A binder at this site had to cover aromatic and methionine side chains while also accommodating the lysines and other polar groups among them. Burying nonpolar surface is generally favorable, but burying a polar group without a partner carries a cost. The target was a DUF1801 domain-containing protein from the Bacteroidota/Chlorobiota group, possibly just one domain of it. All structures and binding effects described here came from prediction rather than measurement.

Target sequence: MNYSKAVSDYINFAPSDQFEILETLRKLIHTNVKNVSEAIKWNMPVFSNPKNFCYLQSTKNHVTLGFYNPERINDSANLLEGTGKVMKHVKIKSKDEINTELFSKWLKIVSS

Starting minibinder, 76 residues: NPPLSLAELKAKLEAQKQPEPTLENKEQFQAGMAELQQDVYNAELPDGEQEEIENEVQDFLGKLMATFDALEEAAQ

Modelled complex:
């Protein structure tokens, strides 16, 4: 996995209750998307191959997993949040909220 | 520095919306948004107000990220 130091530092300095969430999501991104590049952009981890397809953000009360091009996602359960057409996200407050199978499908769709 | 009120945070967000995004002012937007994100993080607001400003900031940040990605792609 092509882990950057800058993203590793970001995750290590996040609140301790978010560390496992961020590490799990980072691993999920690299596992499901081939040739992922990562960098800190806009003060948060952004993932690309070669275009940006998702980001992670640590906030006060949750982790955000954001998706570029969310119109390509069939979100039948209406889980994506945000008013924009070009970016939407999910909020994750615990490791138990990580829907590994669903998020893997979404990551493959937005990175293709 | 003391925590900002909801009104002060919304005013800072509105100020971030005033300039037109261009390739020349991306760093100005990045710096302003980093400061606003930190101010929201440090805020001592009731849960409803905290969620309100977080959602508003997140919506605008997403628009900026997409806008600058498109500007940079067009310039290639």
């Amino acid at each position: 996995m092509n882990y950057s130091k800058a993203v590793s530092d970001y995750i290590n300095f996040a609140p301790s209750d978010q560390f496992e969430i961020l590490e799990t999501l980072r691993k999920l991104i690299h596992t499901n998307v081939k040739n992922v590049s990562e960098a800190i952009k806009w003060n948060m981890p952004v993932f690309s191959n070669p275009k940006n397809f998702c980001y992670l953000q640590s906030t006060k009360n949750h982790v955000t997993l954001g998706f570029y091009n969310p119109e390509r996602i069939n979100d039948s359960a209406n889980l994506l949040e945000g008013t924009g057409k070009v970016m939407k996200h999910v909020k994750i407050k615990s490791k138990d909220e990580i829907n590994t199978e669903l998020f893997s499908k979404w990551l493959k769709i937005v990175s293709s | 520095n003391p925590p900002l009120s909801l009104a002060e945070l919304k005013a800072k967000l509105e100020a971030q919306k005033q300039p037109e995004p261009t390739l020349e002012n991306k760093e100005q937007f990045q710096a302003g948004m980093a400061e606003l994100q930190q101010d929201v993080y440090n805020a001592e607001l009731p849960d409803g107000e905290q969620e309100e400003i977080e959602n508003e900031v997140q919506d605008f940040l997403g628009k900026l990220m997409a806008t600058f990605d498109a500007l940079e792609e067009a310039a290639q």

The binder presented its second and third helices to the target, gathering side chains from both around target W42. Helix 3 also crossed the target's strand residues M44, Y55, M87 and H89. Each round mutated the incumbent, the best design up to that point.

## Round 1: E51K and L64F

Both mutations lay in helix 3, where binder E51 formed a salt bridge with target K91 and binder L64 rested against target W42. The variant scored far below the starting design, which remained the incumbent.

The new lysine scarcely reached target K91, while the phenylalanine still contacted the tryptophan. Charge reversal removed an attraction, and the rigid ring may have fitted less well than leucine, but their contributions could not be separated.

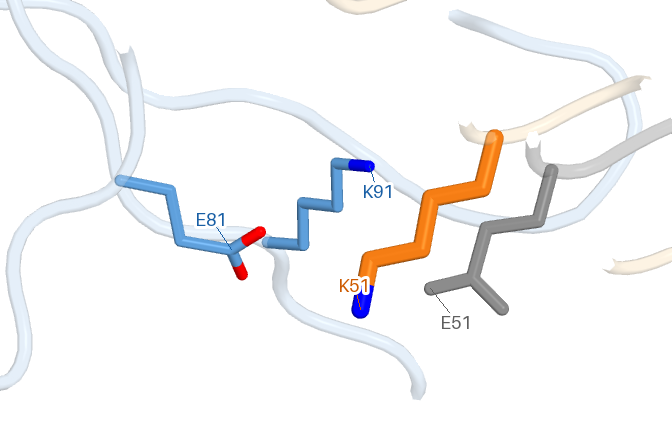
Binder E51K near target E81 and K91, with the old side chain gray, the new one orange and target residues blue, as in all the close-ups. Throughout, dashed lines are the polar contacts of just the one model drawn; the text follows the consensus of the predictions, so the two can differ.

## Round 2: G62E and F68Y

In helix 3, binder G62 only grazed target M87, and binder F68 lay against target W42. The predicted effect was positive, and both mutations entered the incumbent.

Binder E62 hydrogen-bonded to target Y55 and H89 and packed against Y55 and M87, while the new tyrosine kept the tryptophan contact. Glutamate plausibly filled a vacancy with a carboxylate suited to two polar rings, and it also favors a helix more than glycine does. The tyrosine may have contributed too.

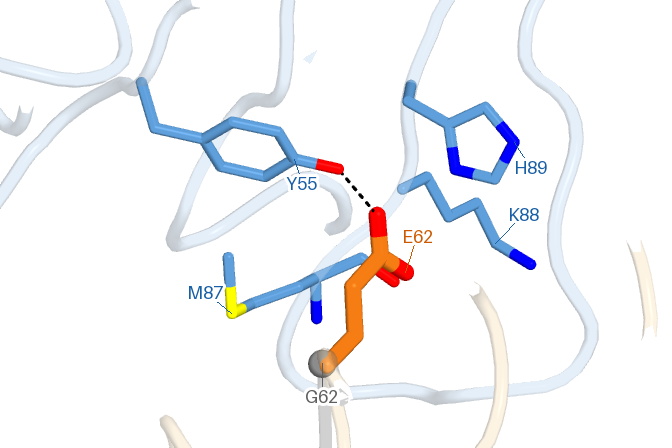
Binder G62E beside target Y55, M87, K88 and H89.

## Round 3: E51K and E62G

These mutations replaced the binder glutamate paired with target K91 and the one bonded to target Y55 and H89. The variant underperformed the incumbent in silico and was dropped.

Both the salt bridge and the two hydrogen bonds disappeared, leaving only marginal contacts with target K91 and M87. Either loss could have explained the result.

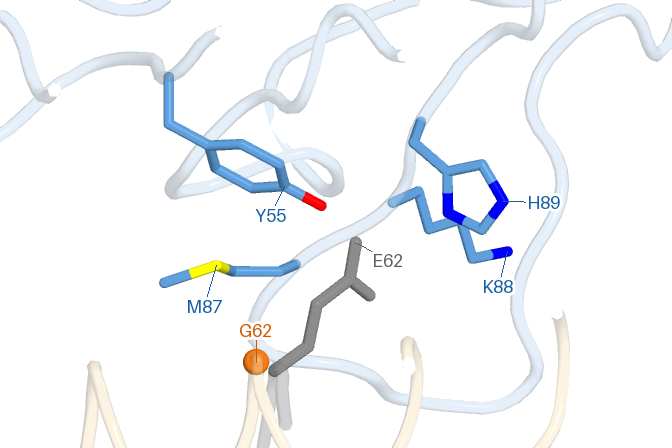
Binder E62G beside target Y55, M87, K88 and H89.

## Round 4: E54N and D59H

Binder E54, in helix 3, skimmed target T59, K60 and H62. Binder D59 packed on target T83 and hydrogen-bonded to its side chain and backbone. Predicted binding was essentially unchanged, so the incumbent stayed.

The asparagine remained peripheral. Histidine kept the packing and one bond to target T83, though the backbone bond was lost, as was binder Q58's contact with target H89. This target loop apparently tolerated a different polar partner.

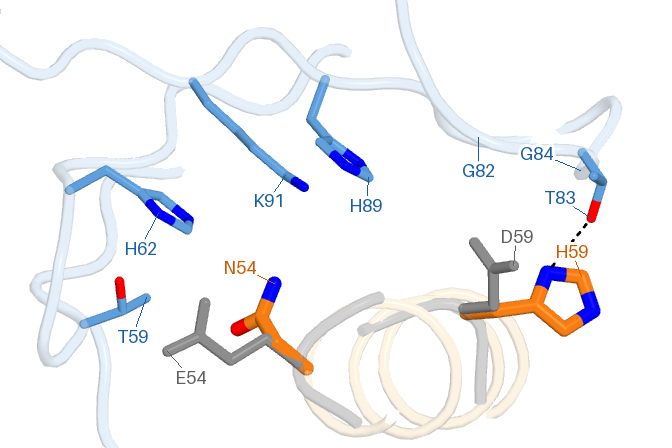
Binder D59H and E54N among target T59, H62, G82, T83, G84, H89 and K91.

## Round 5: L64F and Y68R

Binder L64 and Y68, a helical turn apart, both packed against target W42. The variant was predicted to bind much worse and was discarded.

Both replacements still touched the tryptophan, and binder M65 gained a contact with target Y68, but binder F29 lost its hold on W42. The phenylalanine may have crowded the cluster, and arginine may have been a poor substitute for an aromatic ring there.

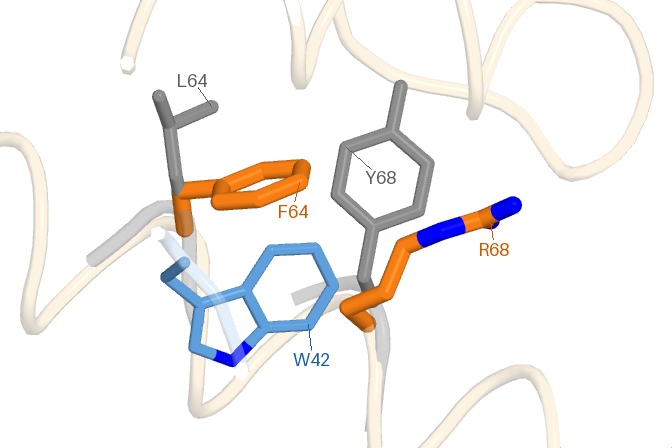
Binder L64F and Y68R around target W42.

## Round 6: A34N and E62P

Binder A34, in helix 2, lay just within reach of target N43, while binder E62 bridged target Y55 and H89. The predicted effect was negative, and neither mutation was kept.

The asparagine made only glancing contacts, and proline retained just the packing on target M87. Binder Q58 lost target Y55 and H89, and binder E51 lost its salt bridge, although new bonds formed to target K60 and N61. Proline lacks both a carboxylate and a backbone NH, so it probably disturbed the helix as well as the polar network.

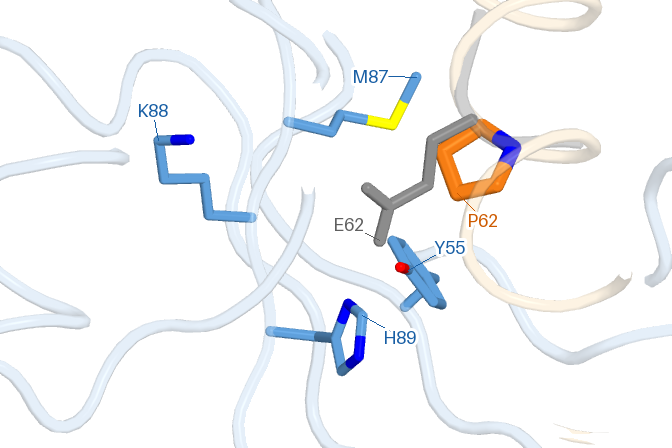
Binder E62P beside target Y55, M87, K88 and H89.

## Round 7: E51V and L64F

The binder's salt bridge to target K91 and its leucine against target W42 were changed again, this time with a neutral residue at position 51. The variant scored below the incumbent, which was retained.

Valine hardly touched the lysine, and binder F29 again parted from target W42. That loss had now accompanied L64F twice, suggesting crowding, although the missing salt bridge was another possible cause.

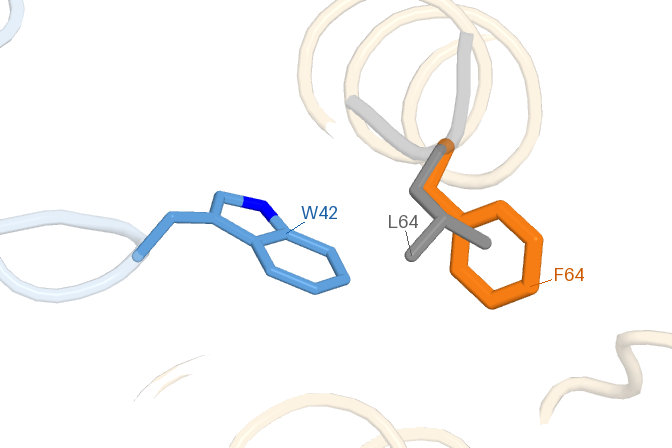
Binder L64F against target W42.

## Round 8: E62Q and E73Y

Binder E62 was bonded to target Y55 and H89, and binder E73, near the end of helix 3, formed a salt bridge with target K51. The pair underperformed in silico and was set aside.

Glutamine preserved both hydrogen bonds and added one to the backbone of target M87, whereas the tyrosine found no stable partner. The lost salt bridge was the more visible explanation, but the charge at binder position 62 may also have mattered.

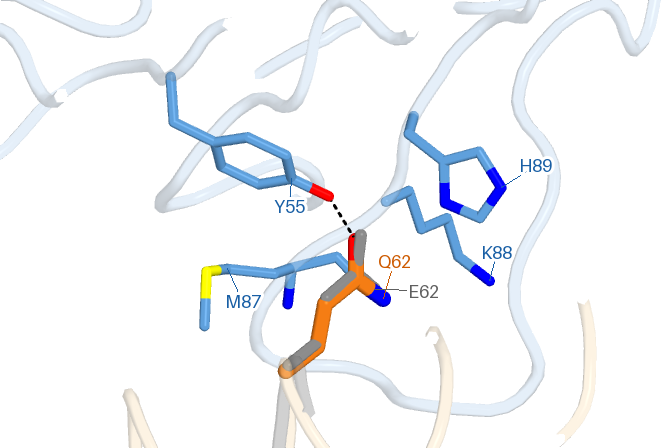
Binder E62Q beside target Y55, M87, K88 and H89.

## Round 9: E62R and M65V

Next to binder E62 and its two hydrogen bonds, binder M65 spanned target W42, M44, Y55 and M87. Predicted binding was worse, leaving the incumbent in place.

Arginine lay against target M87 and H89 without hydrogen-bonding, and binder Q58 lost target Y55 and H89. Valine kept target W42 and M87 and met target Y68, but missed M44 and Y55. New bonds around target T59 and K60 evidently did not compensate. The short, branched valine probably could not match methionine's flexible reach.

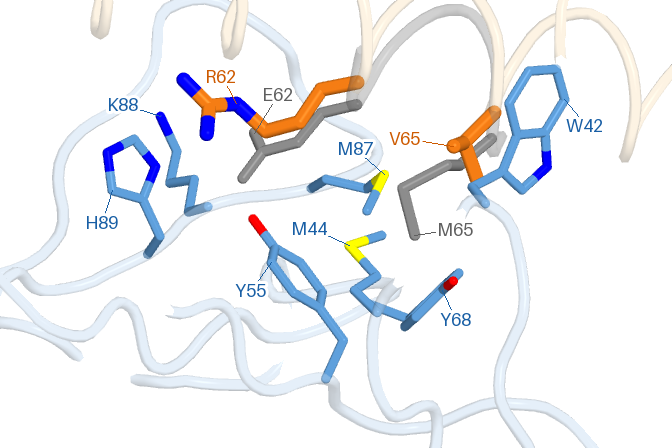
Binder M65V and E62R among target W42, M44, Y55, Y68, M87, K88 and H89.

## Round 10: Q58E and E62H

In the incumbent, binder Q58 hydrogen-bonded to target Y55 and Q57 and packed on H89, sharing Y55 and H89 with binder E62. The predicted effect was strongly negative, and the variant was rejected.

Binder E58 made only faint contacts. The histidine kept the bond to target Y55 and the packing on Y55 and M87, but not the bond to H89. Changing both neighbors seemed to dismantle most of their shared network.

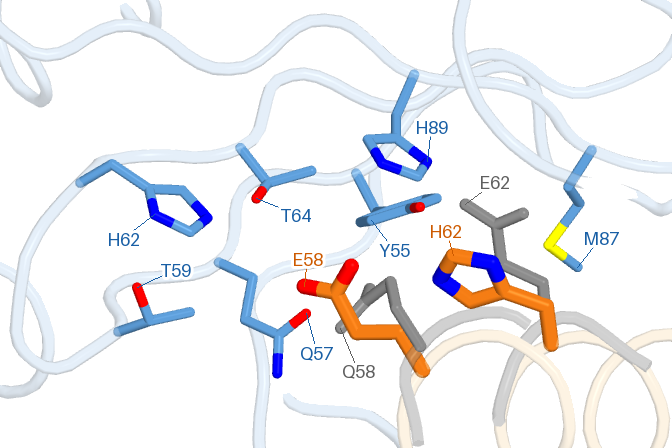
Binder E62H and Q58E among target Y55, Q57, T59, H62, T64, M87 and H89.

## Round 11: F60T and K63E

Binder F60 and K63 sat in helix 3 with no lasting target contact. The variant scored about level with the incumbent and was not adopted.

Neither replacement engaged the target, which probably explained why losing a ring and reversing a charge mattered so little to the prediction.

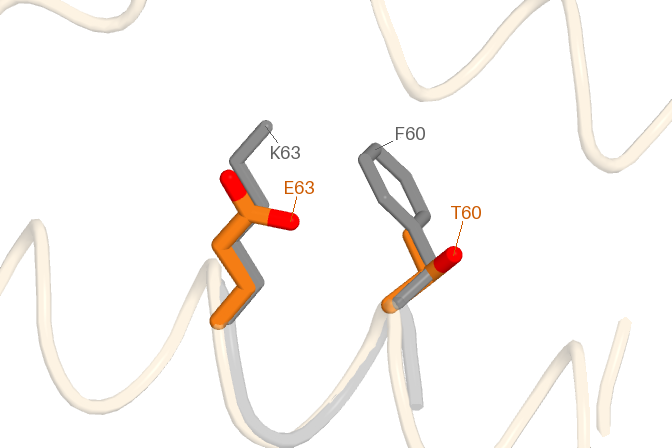
Binder F60T and K63E, with no target residue near enough to draw.

## Round 12: Q37R and Q50R

Binder Q37, in helix 2, brushed target W42, N43 and Q57, while binder Q50, in helix 3, brushed target K60 and N61. This variant outperformed the incumbent in silico, and both arginines were carried forward.

Binder R37 hydrogen-bonded to the backbone of target W42, a plausible benefit of a long donor reaching a carbonyl. Binder R50, however, sat near the like charge of target K60, and the contacts offered no reason for it to help. The backbone bond to K60 shifted from binder A43 to Y41. Binder E51 lost its salt bridge, so that pairing appeared dispensable here.

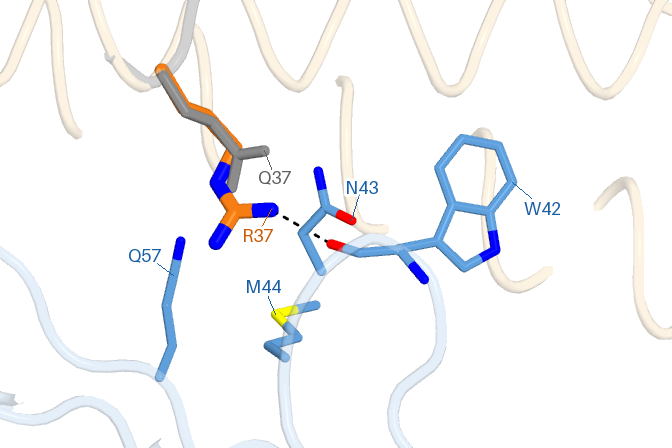
Binder Q37R beside target W42, N43, M44 and Q57.

## Round 13: Q30M and L61Y

Binder Q30, in helix 2, leaned on target W42, and binder L61, in helix 3, touched both W42 and M44. The variant was predicted to bind worse and went no further.

Both replacements kept those contacts, and the tyrosine added a hydrogen bond to the backbone of target W42. The contacts therefore did not explain the decline, though the larger ring may have strained the packing.

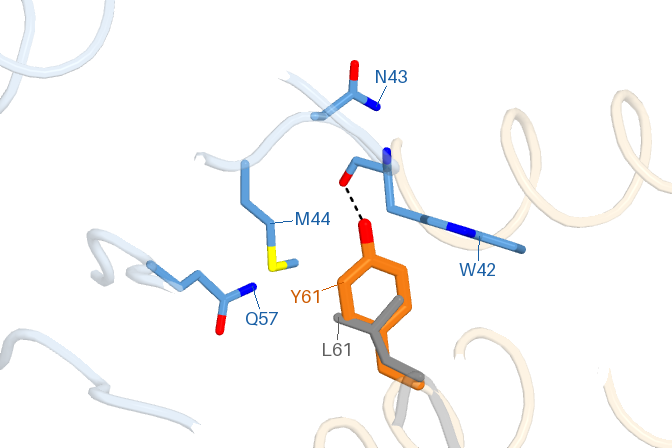
Binder L61Y beside target W42, N43, M44 and Q57.

## Round 14: Q30E and Q58E

Two binder glutamines became acids: Q30 against target W42, and Q58 amid target Y55, Q57 and H89. The predicted effect was neutral, and the incumbent stood.

Both glutamates preserved the old contacts, and binder R37 gained a bond to target Q57. Glutamate was thus tolerated at position 58 with binder E62 present. This cast suspicion on E62H, or the combination, in round 10, although the background had also changed.

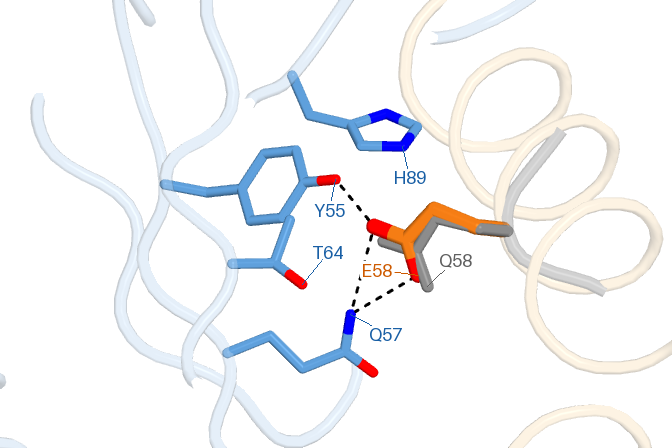
Binder Q58E among target Y55, Q57, T64 and H89.

## Round 15: Y41R and A66V

Binder Y41, in helix 2, packed on target T59 and K60 and bonded to K60 through its backbone. Binder A66, in helix 3, touched target V86. The variant scored much like the incumbent and did not replace it.

Arginine kept the packing and exchanged the K60 bond for bonds to target S58. Valine added contacts with target Y68 and M87, while binder D69 lost a bond to that tyrosine. Gains and losses may have cancelled.

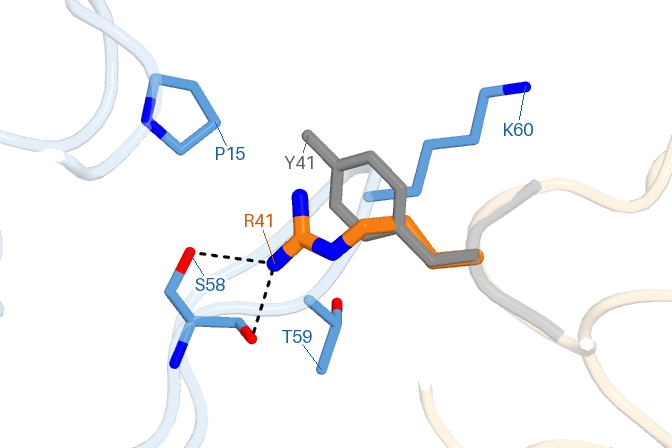
Binder Y41R near target P15, S58, T59 and K60.

## Round 16: A34V and R37H

In helix 2, binder A34 hardly reached target N43, and binder R37 bonded to the backbone of target W42. Predicted binding scarcely moved, and neither mutation was retained.

Valine packed on target N43, histidine lost the backbone bond, and binder Y41 slipped off target T59. Either the new packing offset these losses, or the arginine's bond was worth less than round 12 had suggested.

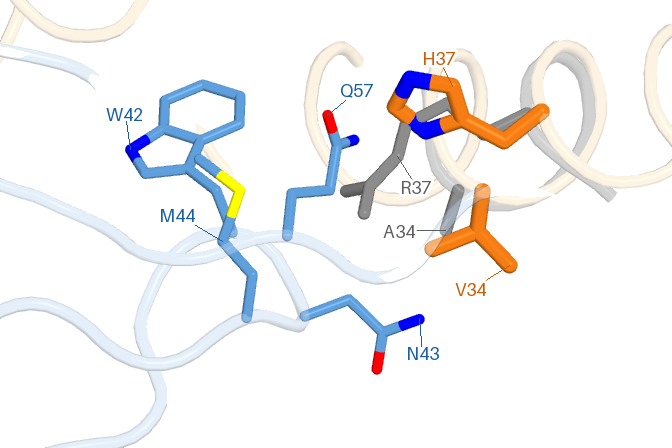
Binder R37H and A34V beside target W42, N43, M44 and Q57.

## Round 17: R50Y and L64F

Binder R50 sat close to the positive charge of target K60, and binder L64 rested on target W42. The variant scored below the incumbent and was dropped.

Tyrosine packed on the lysine, phenylalanine kept the tryptophan contact, and new interactions appeared with target K60, G82 and K91. These gains did not account for the decline. L64F was the recurring suspect, since every variant carrying it had underperformed, though it was never tried alone.

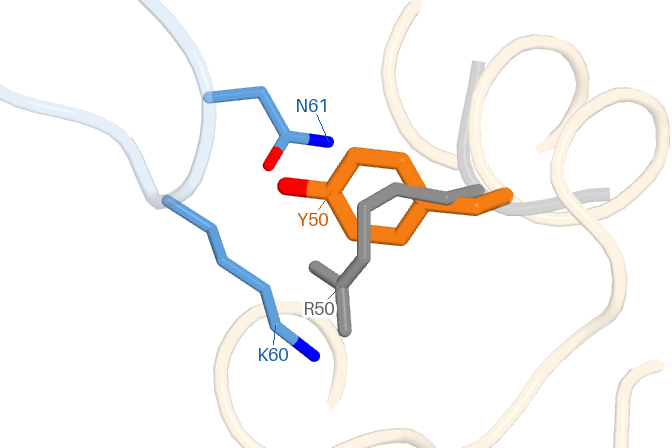
Binder R50Y near target K60 and N61.

## What the predictions favored

The best design overall came from round 12. It carried Q37R, Q50R, G62E and F68Y, had a confidently modelled interface, and was predicted to bind far better than the start.

Final sequence: NPPLSLAELKAKLEAQKQPEPTLENKEQFQAGMAELRQDVYNAELPDGEREEIENEVQDFLEKLMATYDALEEAAQ

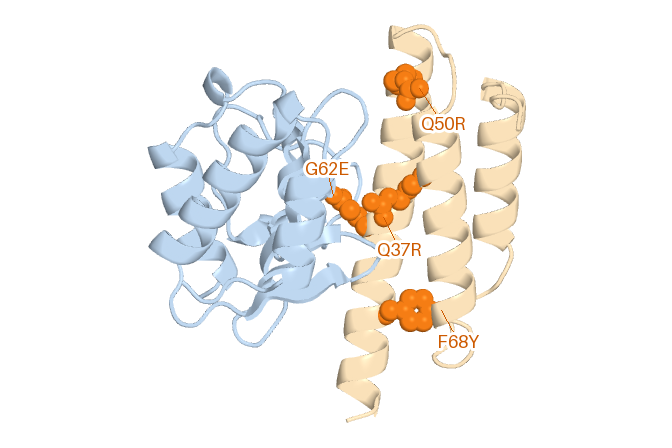
The final complex, with the target pale blue, the binder pale orange and side chains that differ from the start as orange spheres.

The predictions favored enclosing target W42 with binder K26, F29, Q30, L61, L64, M65 and Y68. That meant leucines at 61 and 64, a long, flexible nonpolar side chain at 65 and an aromatic ring at 68. Variants with rings at 61 or 64, valine at 65 or arginine at 68 all scored lower, although each carried a second mutation.

Target Y55 and H89 were best served by glutamate at binder position 62, supported by glutamine or glutamate at 58. Every variant that replaced E62 underperformed in silico, so the predictions argued against glycine, proline, arginine, histidine and, less clearly, glutamine there.

Around the rim, the favored binder offered an acid at 73 for target K51, a polar group at 59 for target T83 and arginines at 37 and 50, whose individual value remained uncertain. Positions 41, 54, 60, 63 and 66 appeared more permissive. Lysine at binder position 51, facing target K91, looked best avoided, as did extra bulk against target W42, even when it brought another hydrogen bond.